# An Antibody Fv Against a YCII-Related Protein from Pantoea

A tyrosine on a helix of the target is the landmark of this site: in the starting antibody Fv, side chains from four loops converge on it. The target is a YCII-related domain-containing protein from Pantoea, and the surrounding surface mixes nonpolar and charged residues. All structures and binding outcomes described here are computed predictions, and none comes from an assay.

Target sequence: MLFAVRFYDRADRADIRKIYMDAHLQWLESVRSGVLIAGSLREHATAHPDGALWIVEAESKEAVETLLKQDPFWQVGLRHNVDIRLWSKAFDSPVTL

Starting design: VH: EVQLVQSGAEVKKPGESLKISCKGSGYTFTKHILGWVRQMPGKGLEWMGDIDPEISVSYYSEKFKVQVTISADKSISTAYLQWSSLKASDTAMYYCARLRGPDAKDYGYWGQGTLVTVSS VL: DIVMTQTPLSLSVTPGQPASISCRSSQSLLGSDGSSRLHWYLQKPGQSPQLLIYEASNRFEGVPDRFSGSGSGTDFTLKISRVEAEDVGVYYCMQTITLQVTFGQGTKVEIK

Modelled complex:
Amino acid sequence: MLFAVRFYDRADRADIRKIYMDAHLQWLESVRSGVLIAGSLREHATAHPDGALWIVEAESKEAVETLLKQDPFWQVGLRHNVDIRLWSKAFDSPVTL
Amino acid sequence: EVQLVQSGAEVKKPGESLKISCKGSGYTFTKHILGWVRQMPGKGLEWMGDIDPEISVSYYSEKFKVQVTISADKSISTAYLQWSSLKASDTAMYYCARLRGPDAKDYGYWGQGTLVTVSS
Amino acid sequence: DIVMTQTPLSLSVTPGQPASISCRSSQSLLGSDGSSRLHWYLQKPGQSPQLLIYEASNRFEGVPDRFSGSGSGTDFTLKISRVEAEDVGVYYCMQTITLQVTFGQGTKVEIK
């Protein structure tokens, strides 16, 4: 199953994002087999990121929850909230970004 | 001037609880991450964990995760390291340390240390 | 966990002579901004640790220019160009590339 995972970060915490970015990226690399797409979200081109969007392949919503709690950004409290929804591709072809 | 002042030396018995403190001054306490470092007698430095005092979120070394609790009281600019049940192997010097700045991950400022002795 | 290996474990130096300490990591410490997450500390006898060098090569405020750091990735060196009596103590490297922070085992520097 595929899940869309939408993170909402704590406001005004660019500092902890910057401190822990390397740990976050290293962890993301280690879980790329499950976290198929990962990226930050921001309101406009010059804004600081305020969340993230992942596409995750997992057996259940509970498996997604277990995985995301390993993320350094979750562990240090950057992520304030998360929304997890089942996700389906509109087309059968592979996604290229 | 950034200062970290730790609570005084402790002599305890196995099985007793303990909470040691680290009071920050000369800076805005909630704006900086603070960590704890252990040094066993004659041994090197071991990182135990960090706390973000603004949101009271702690994260731990896997070695110490179930052994200690790291907390803070931002109303008095104080961080804590706590054991529910001390062991003789907890005998060590304990340092608190603050990150150099908001974009740093290295400890720039250190407390004077708290010696904890656990013996029967 | 990332293992940090220091060599030598102890060093006896004639005053005024140079000293060199090596630190090797079990994996790369190179951050996304191109700097290495490797830091050097000195613990003088009876004192708390103090920061000397951050991010491999930057001296912390108040650190004498006889201290210098070099290296990147997995192999790092701390150099003292002319050792003074106040430089005695134990030197530690520390990595912060991962959430699990680790120190080297320490290098004791003494004056002979």

HC and LC mark the binder's heavy and light chains, and residues without a prefix belong to the target. Numbering is sequential along each chain.

At the outset, HC Ile33, HC Tyr59, HC Lys105 and LC Leu99 surround the target's Tyr20. Salt bridges join HC Asp52 to Arg13, HC Asp103 to Lys18, and LC Arg37 to Asp22. This design is the first lead.

## Round 1: LC Ser32Tyr and LC Thr98Leu

Together, these replacements enhance predicted affinity for the target, and the variant becomes the current lead. In CDR-L1, LC Tyr32 gives up the serine's side-chain hydrogen bond to Asp22, keeps the backbone one, and lies against Met21 and Leu25. In CDR-L3, LC Leu98 rests on Gln26, which the threonine only grazed.

Elsewhere, HC Tyr59 moves from Tyr20 and Val76 to Gln75, and HC Lys105 hydrogen-bonds to the Lys18 backbone. Greater burial of nonpolar surface may explain the gain, though neither replacement is tested alone.

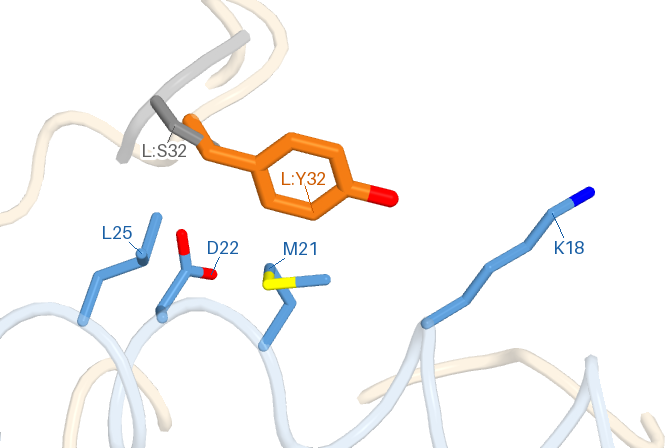
LC Ser32Tyr beside Met21, Asp22 and Leu25, with the old side chain gray, the new one orange and target residues blue. Only one of the repeated predictions is pictured each time, with dashes for its possible hydrogen bonds; the text counts only contacts that most of the models share.

## Round 2: LC Gly31Arg and LC Leu99Ile

In predicted binding, this variant is severely impaired. LC Leu99 sits among Tyr20, Ala23, Pro72, Gln75 and Val76 in the lead, while LC Gly31 hardly reaches Asp22. The variant yields no reliable model of the complex. Isoleucine, branching closer to the backbone, may fit that niche poorly, or CDR-L1 may need glycine's flexibility.

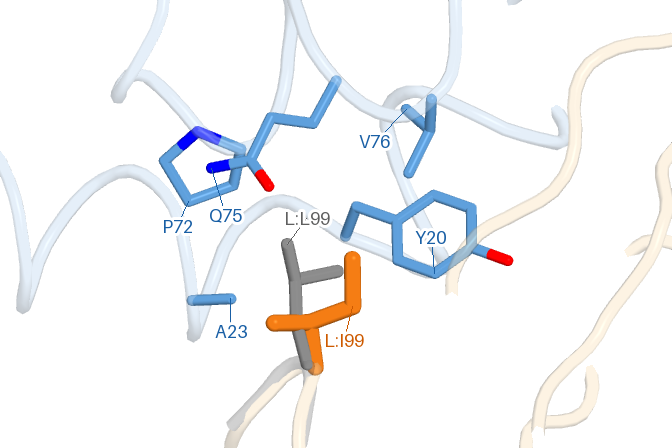
LC Leu99Ile superimposed on the earlier pose, among Tyr20, Ala23, Pro72, Gln75 and Val76.

## Round 3: HC Pro102Ala and LC Tyr32Ser

This variant is predicted to be affinity-preserving, and the lead stays as it is. HC Ala102, like the proline, only skims Asp15 and Ile19. LC Ser32 loses the packing against Met21 and Leu25 but recovers its side-chain hydrogen bond to Asp22, so polar and nonpolar contacts may be roughly interchangeable here.

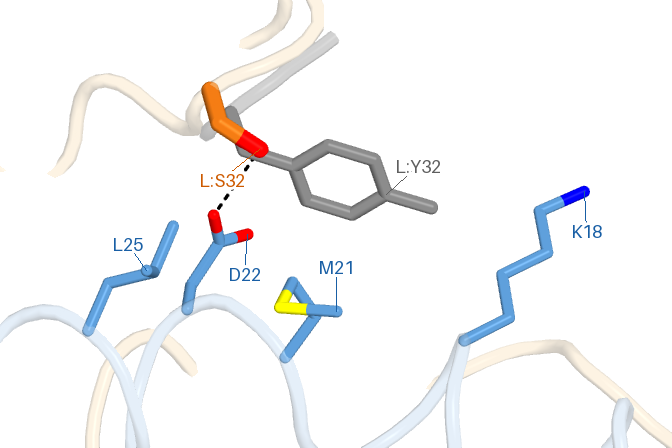
LC Tyr32Ser beside Met21, Asp22 and Leu25.

## Round 4: HC Glu54Ser and LC Arg37Gly

With these replacements, predicted binding weakens. The salt bridge from HC Glu54 to Arg13 becomes a hydrogen bond from serine. LC Arg37 packs and pairs with Asp22, whereas glycine makes no lasting contact. Poorer charge complementarity is a plausible cause, but it cannot be assigned to either position.

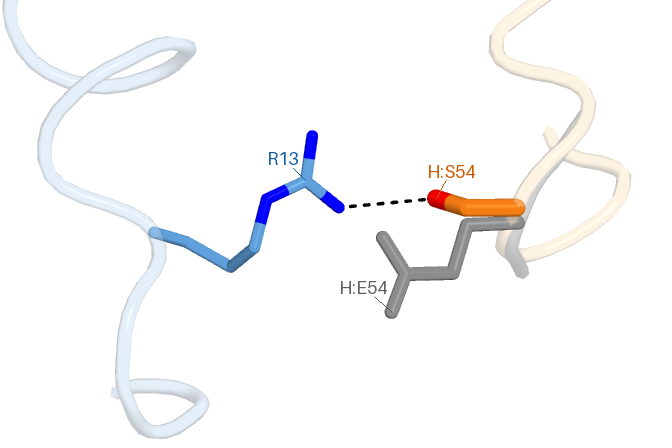
HC Glu54Ser beside Arg13.

## Round 5: HC Ala104Ser

The HC Ala104Ser variant is predicted to bind more strongly than the current lead, and takes its place. Both alanine and serine merely brush Ile19, so direct contacts do not explain the gain. Next door, HC Lys105 gains packing against Tyr20 and loses its hydrogen bond to the Lys18 backbone, suggesting a small adjustment of CDR-H3.

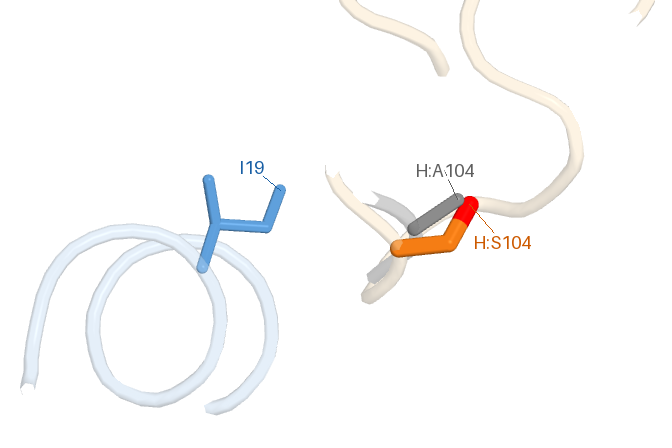
HC Ala104Ser near Ile19.

## Round 6: HC Asp50Lys and LC Tyr32Arg

Set against the current lead, this variant shows far inferior computed binding. HC Asp50 lies at the fringe of Tyr20 in the lead, and LC Tyr32 covers Met21. No dependable pose emerges for the variant. Reversing a charge near the middle of the site could be costly, as could placing arginine against methionine.

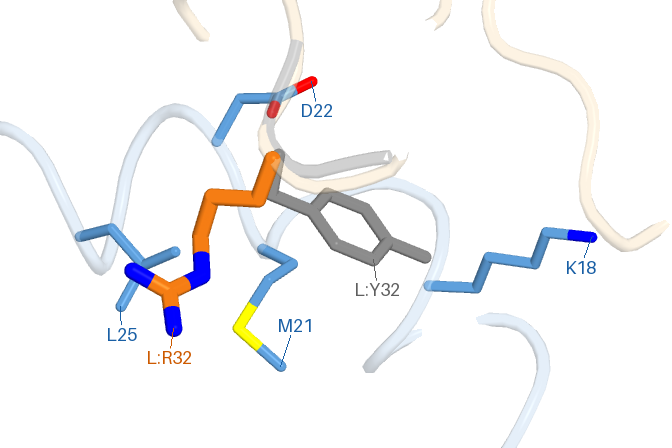
LC Tyr32Arg superimposed on the earlier pose, near Lys18, Met21 and Asp22.

## Round 7: HC Lys31Tyr, HC Tyr59Trp, LC Gly31Arg and LC Leu98Gln

These replacements sharply reduce predicted affinity for the target. HC Trp59 meets Tyr20 and Val76 in place of Gln75, and LC Arg31 forms a salt bridge with Asp22. HC Tyr31 and LC Gln98 make little or no contact, like their predecessors.

Although LC Arg37 and LC Leu99 lose some packing, the contacts do not account for so large a fall. LC Gly31Arg also appears in round 2, which makes it a suspect without isolating it.

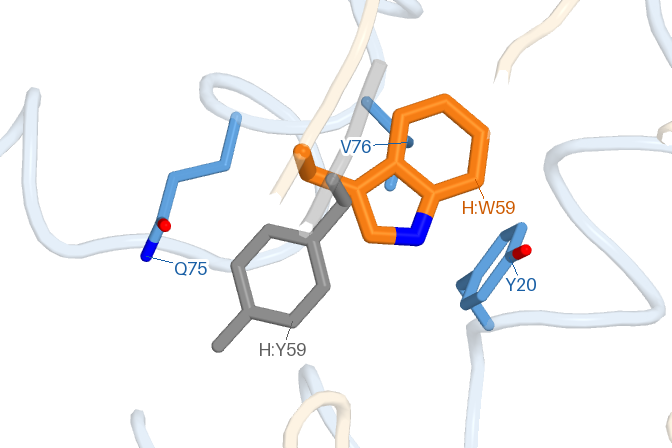
HC Tyr59Trp beside Tyr20, Gln75 and Val76.

## Round 8: HC Asp103Phe, LC Gly31His, LC Arg37Lys and LC Ile97Ser

Modelled binding is greatly impaired in this variant. In the lead, HC Asp103 pairs with Lys18, while LC Arg37 and LC Ile97 press against Asp22, with LC Gly31 nearby. The variant cannot be placed with confidence. Phenylalanine cannot form the salt bridge, serine offers less packing surface, and the glycine is again lost; any of these may contribute.

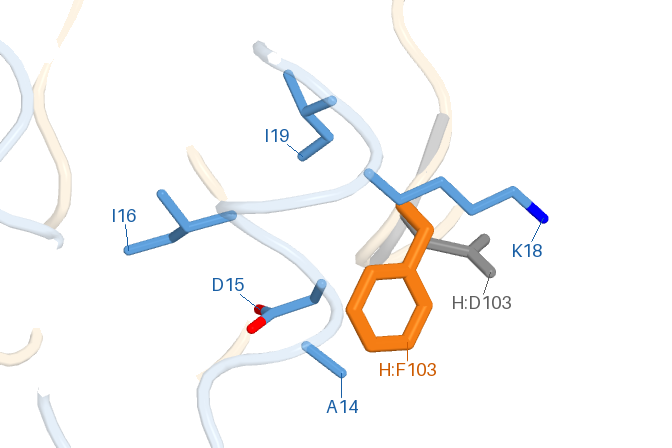
HC Asp103Phe superimposed on the earlier pose, near Asp15, Lys18 and Ile19.

## Round 9: HC Leu99Pro, HC Lys105Arg, LC Ser35Lys and LC Ile97Leu

The predictions class this variant as affinity-enhancing, and all four replacements pass into the current lead. HC Arg105 lies against Ile19 and Tyr20, as the lysine did. LC Leu97 keeps the packing on Asp22 but loses a backbone hydrogen bond with Ala23. Neither HC Pro99 nor LC Lys35 touches the target consistently.

New packing appears between HC Ile33 and Ile16 and between HC Pro102 and Asp15, although HC Asp103 now approaches the like charge of Asp15. The added proline may stiffen CDR-H3 in a useful shape, but the credit belongs to the group.

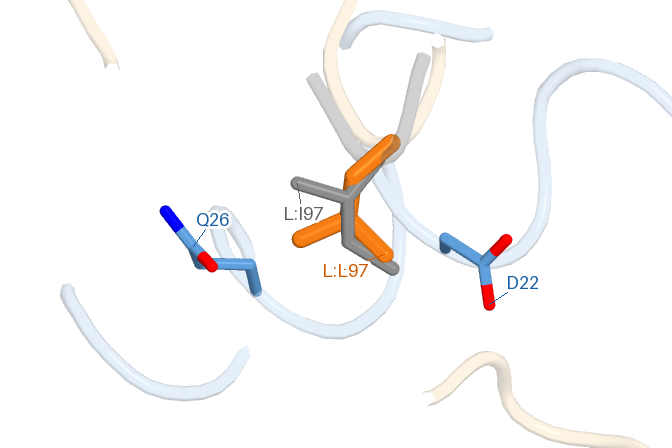
LC Ile97Leu beside Asp22 and Gln26.

## Round 10: HC Val57Leu, HC Pro102Ala, HC Arg105Lys and LC Leu98Ser

With these replacements, predicted binding weakens drastically, and the Fv adopts a different pose. HC Leu57 meets His80 instead of Val76, and HC Ala102 makes a backbone hydrogen bond to Arg10 instead of packing on Asp15. HC Lys105 leaves Ile19 and Tyr20, while LC Ser98 leaves Ala23 and Gln26. Altering several packing points at once probably undermines the original arrangement.

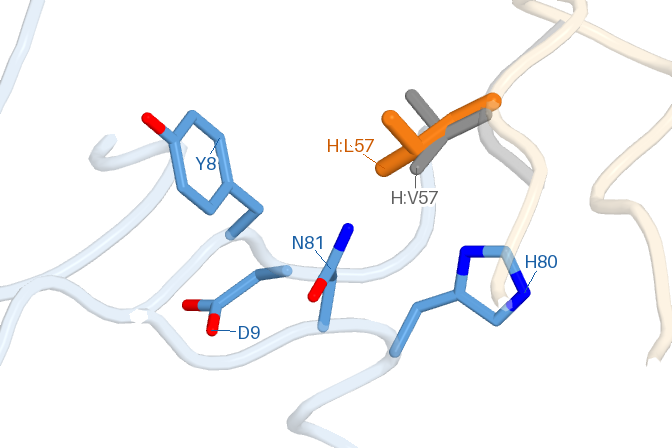
HC Val57Leu near His80 and Asn81, with the old binder superimposed on the new pose.

## Round 11: HC Arg105Val and LC Leu97Asn

This variant is expected to bind far less strongly than the current lead. Its bound geometry is uncertain, so only the old contacts offer clues. Valine may be too short to span Ile19 and Tyr20 as arginine and lysine can, and polar asparagine may poorly replace leucine's packing against Asp22.

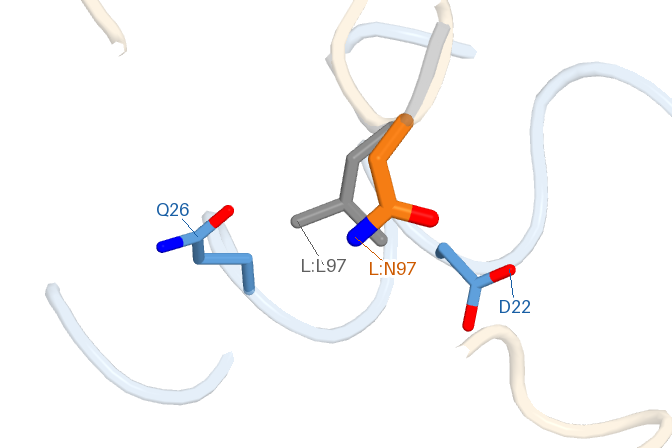
LC Leu97Asn with Asp22 and Gln26.

## Round 12: LC Leu97Asn and LC Leu99His

Compared with the current lead, this variant is far inferior in predicted binding. LC Asn97 trades packing on Asp22 for a backbone hydrogen bond with Ala23. LC His99 keeps Tyr20 and Gln75, adding a hydrogen bond to the latter, but loses Pro72. Heavy-chain contacts with Asp15, Ile16 and Gly77 also lapse. The new hydrogen bonds apparently fail to repay the lost packing and the cost of stripping water from polar groups.

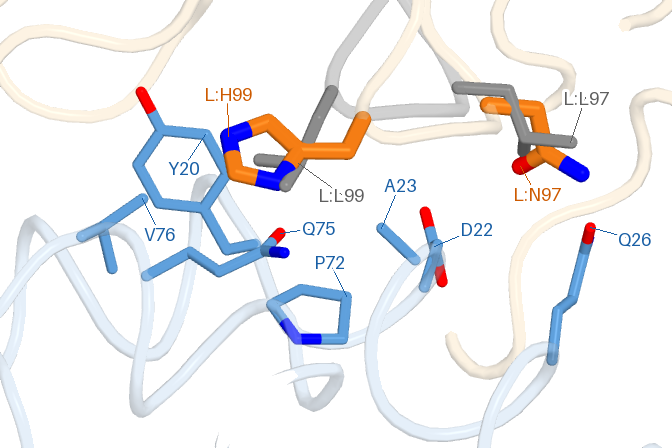
LC Leu99His and LC Leu97Asn among Tyr20, Asp22, Ala23, Pro72 and Gln75.

## Round 13: HC Ile55Leu and LC Tyr32Phe

These replacements greatly reduce computed affinity for the target. In the lead, HC Ile55 fits against Arg10 and Gly77, and LC Tyr32 against Met21. No trustworthy structure shows why such conservative changes cost so much. Isoleucine's branching may matter, or the hydroxyl that tyrosine and serine both supply at LC position 32.

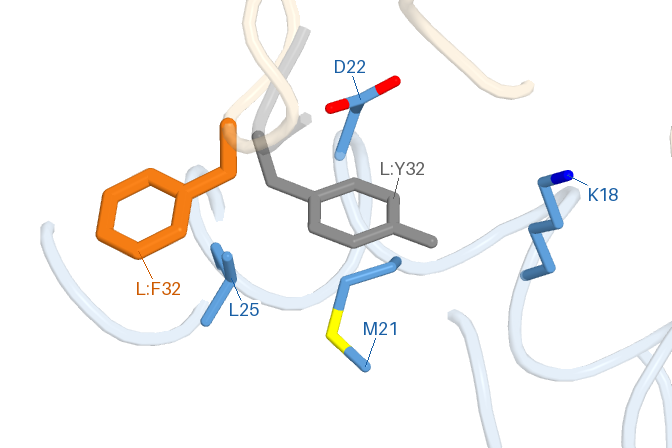
LC Tyr32Phe superimposed on the earlier pose, near Met21, Asp22 and Leu25.

## Round 14: LC Val101Ile

In predicted binding, the LC Val101Ile variant is essentially unchanged, and it is not adopted. Neither side chain engages the target, which probably explains why the extra carbon is tolerated. HC Pro102 loses its packing on Asp15 without evident cost.

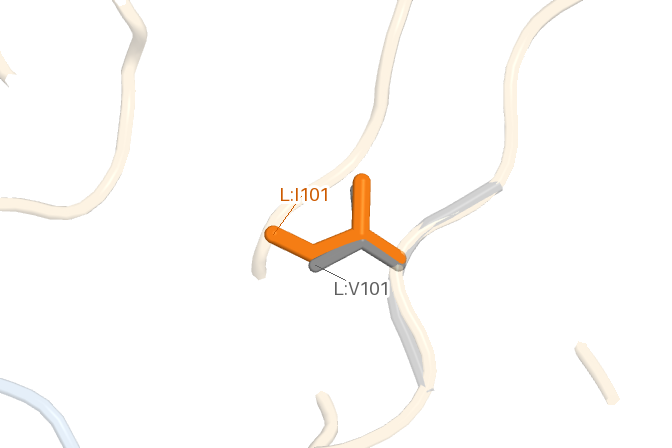
LC Val101Ile, with no target residue close enough to draw.

## Round 15: HC Pro102Ala

On its own, HC Pro102Ala is modelled as affinity-preserving, and the lead keeps its proline. Alanine only skims Asp15 and Ile19, whereas proline rests on Asp15. As in round 14, that contact appears dispensable.

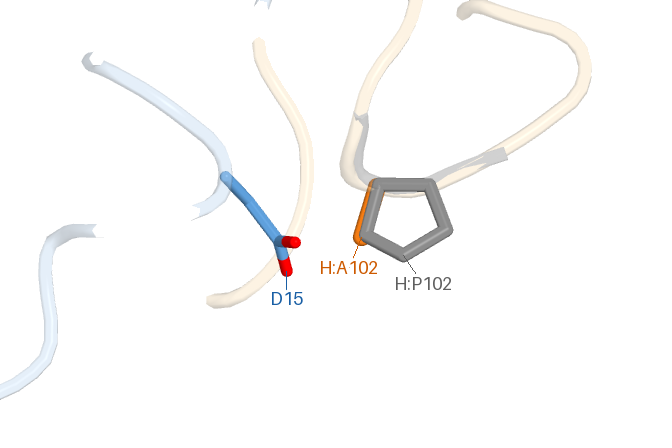
HC Pro102Ala beside Asp15.

## Round 16: LC Arg37Lys

With LC Arg37Lys, predicted binding holds steady, and the lead is retained. Lysine scarcely reaches Asp22, so the salt bridge disappears, and LC Lys35 comes near the like-charged Lys18. A nearby positive charge may be enough for Asp22. Alternatively, the loss in round 4 may stem mainly from HC Glu54Ser.

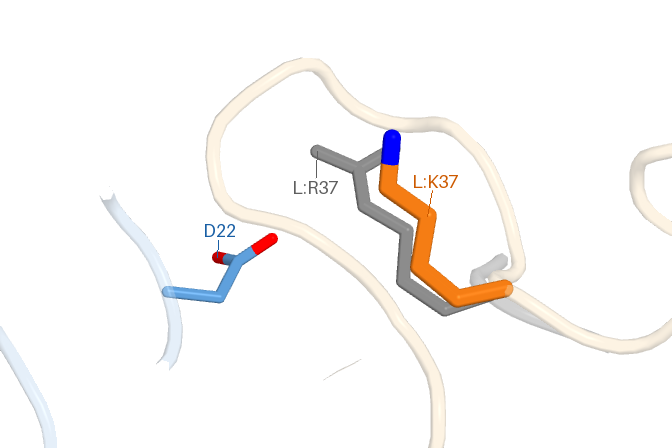
LC Arg37Lys beside Asp22.

## The final design

The best design is the lead from round 9. It carries HC Leu99Pro, HC Ala104Ser, HC Lys105Arg, LC Ser32Tyr, LC Ser35Lys, LC Ile97Leu and LC Thr98Leu. Its predicted binding is far better than that of the starting design, and its interface is modelled with confidence.

Final sequence: VH: EVQLVQSGAEVKKPGESLKISCKGSGYTFTKHILGWVRQMPGKGLEWMGDIDPEISVSYYSEKFKVQVTISADKSISTAYLQWSSLKASDTAMYYCARPRGPDSRDYGYWGQGTLVTVSS VL: DIVMTQTPLSLSVTPGQPASISCRSSQSLLGYDGKSRLHWYLQKPGQSPQLLIYEASNRFEGVPDRFSGSGSGTDFTLKISRVEAEDVGVYYCMQTLLLQVTFGQGTKVEIK

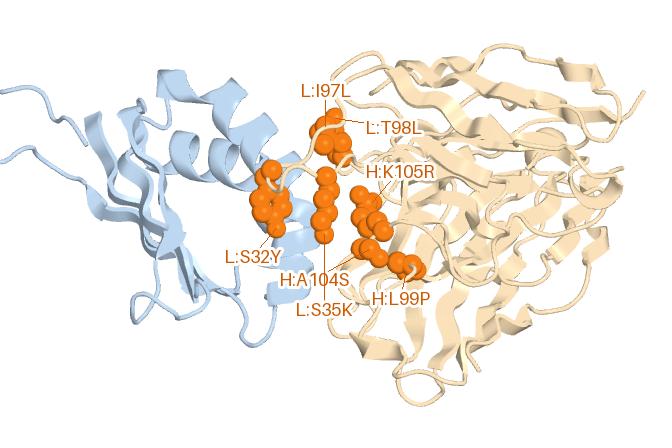
The final complex, with the target pale blue, the binder pale orange and side chains that differ from the start as orange spheres.

## What this target wants from a binder

The predictions favor nonpolar packing along the target's helix from Ile19 to Gln26. Leucines at LC positions 97, 98 and 99 cover Asp22, Ala23, Gln26 and the niche between Tyr20 and Pro72. A long side chain, HC Arg105, spans Ile19 and Tyr20, while HC Ile55 and HC Val57 meet Gly77 and Val76. Tyrosine or serine suits LC position 32. Serine at HC position 104 gives the only gain traced to a single replacement, despite minimal contact.

Around this packing, the favored designs offer complementary charges: HC Asp52 and HC Glu54 toward Arg13, HC Asp103 toward Lys18, and arginine or lysine at LC position 37 toward Asp22.

The predictions disfavor variants that put polar residues in place of the CDR-L3 leucines, enlarge LC Gly31, or remove acidic heavy-chain residues at the site. Even swaps between leucine and isoleucine, at HC position 55 and LC position 99, accompany large predicted losses. These cautions all come from combined replacements, so each remains an inference.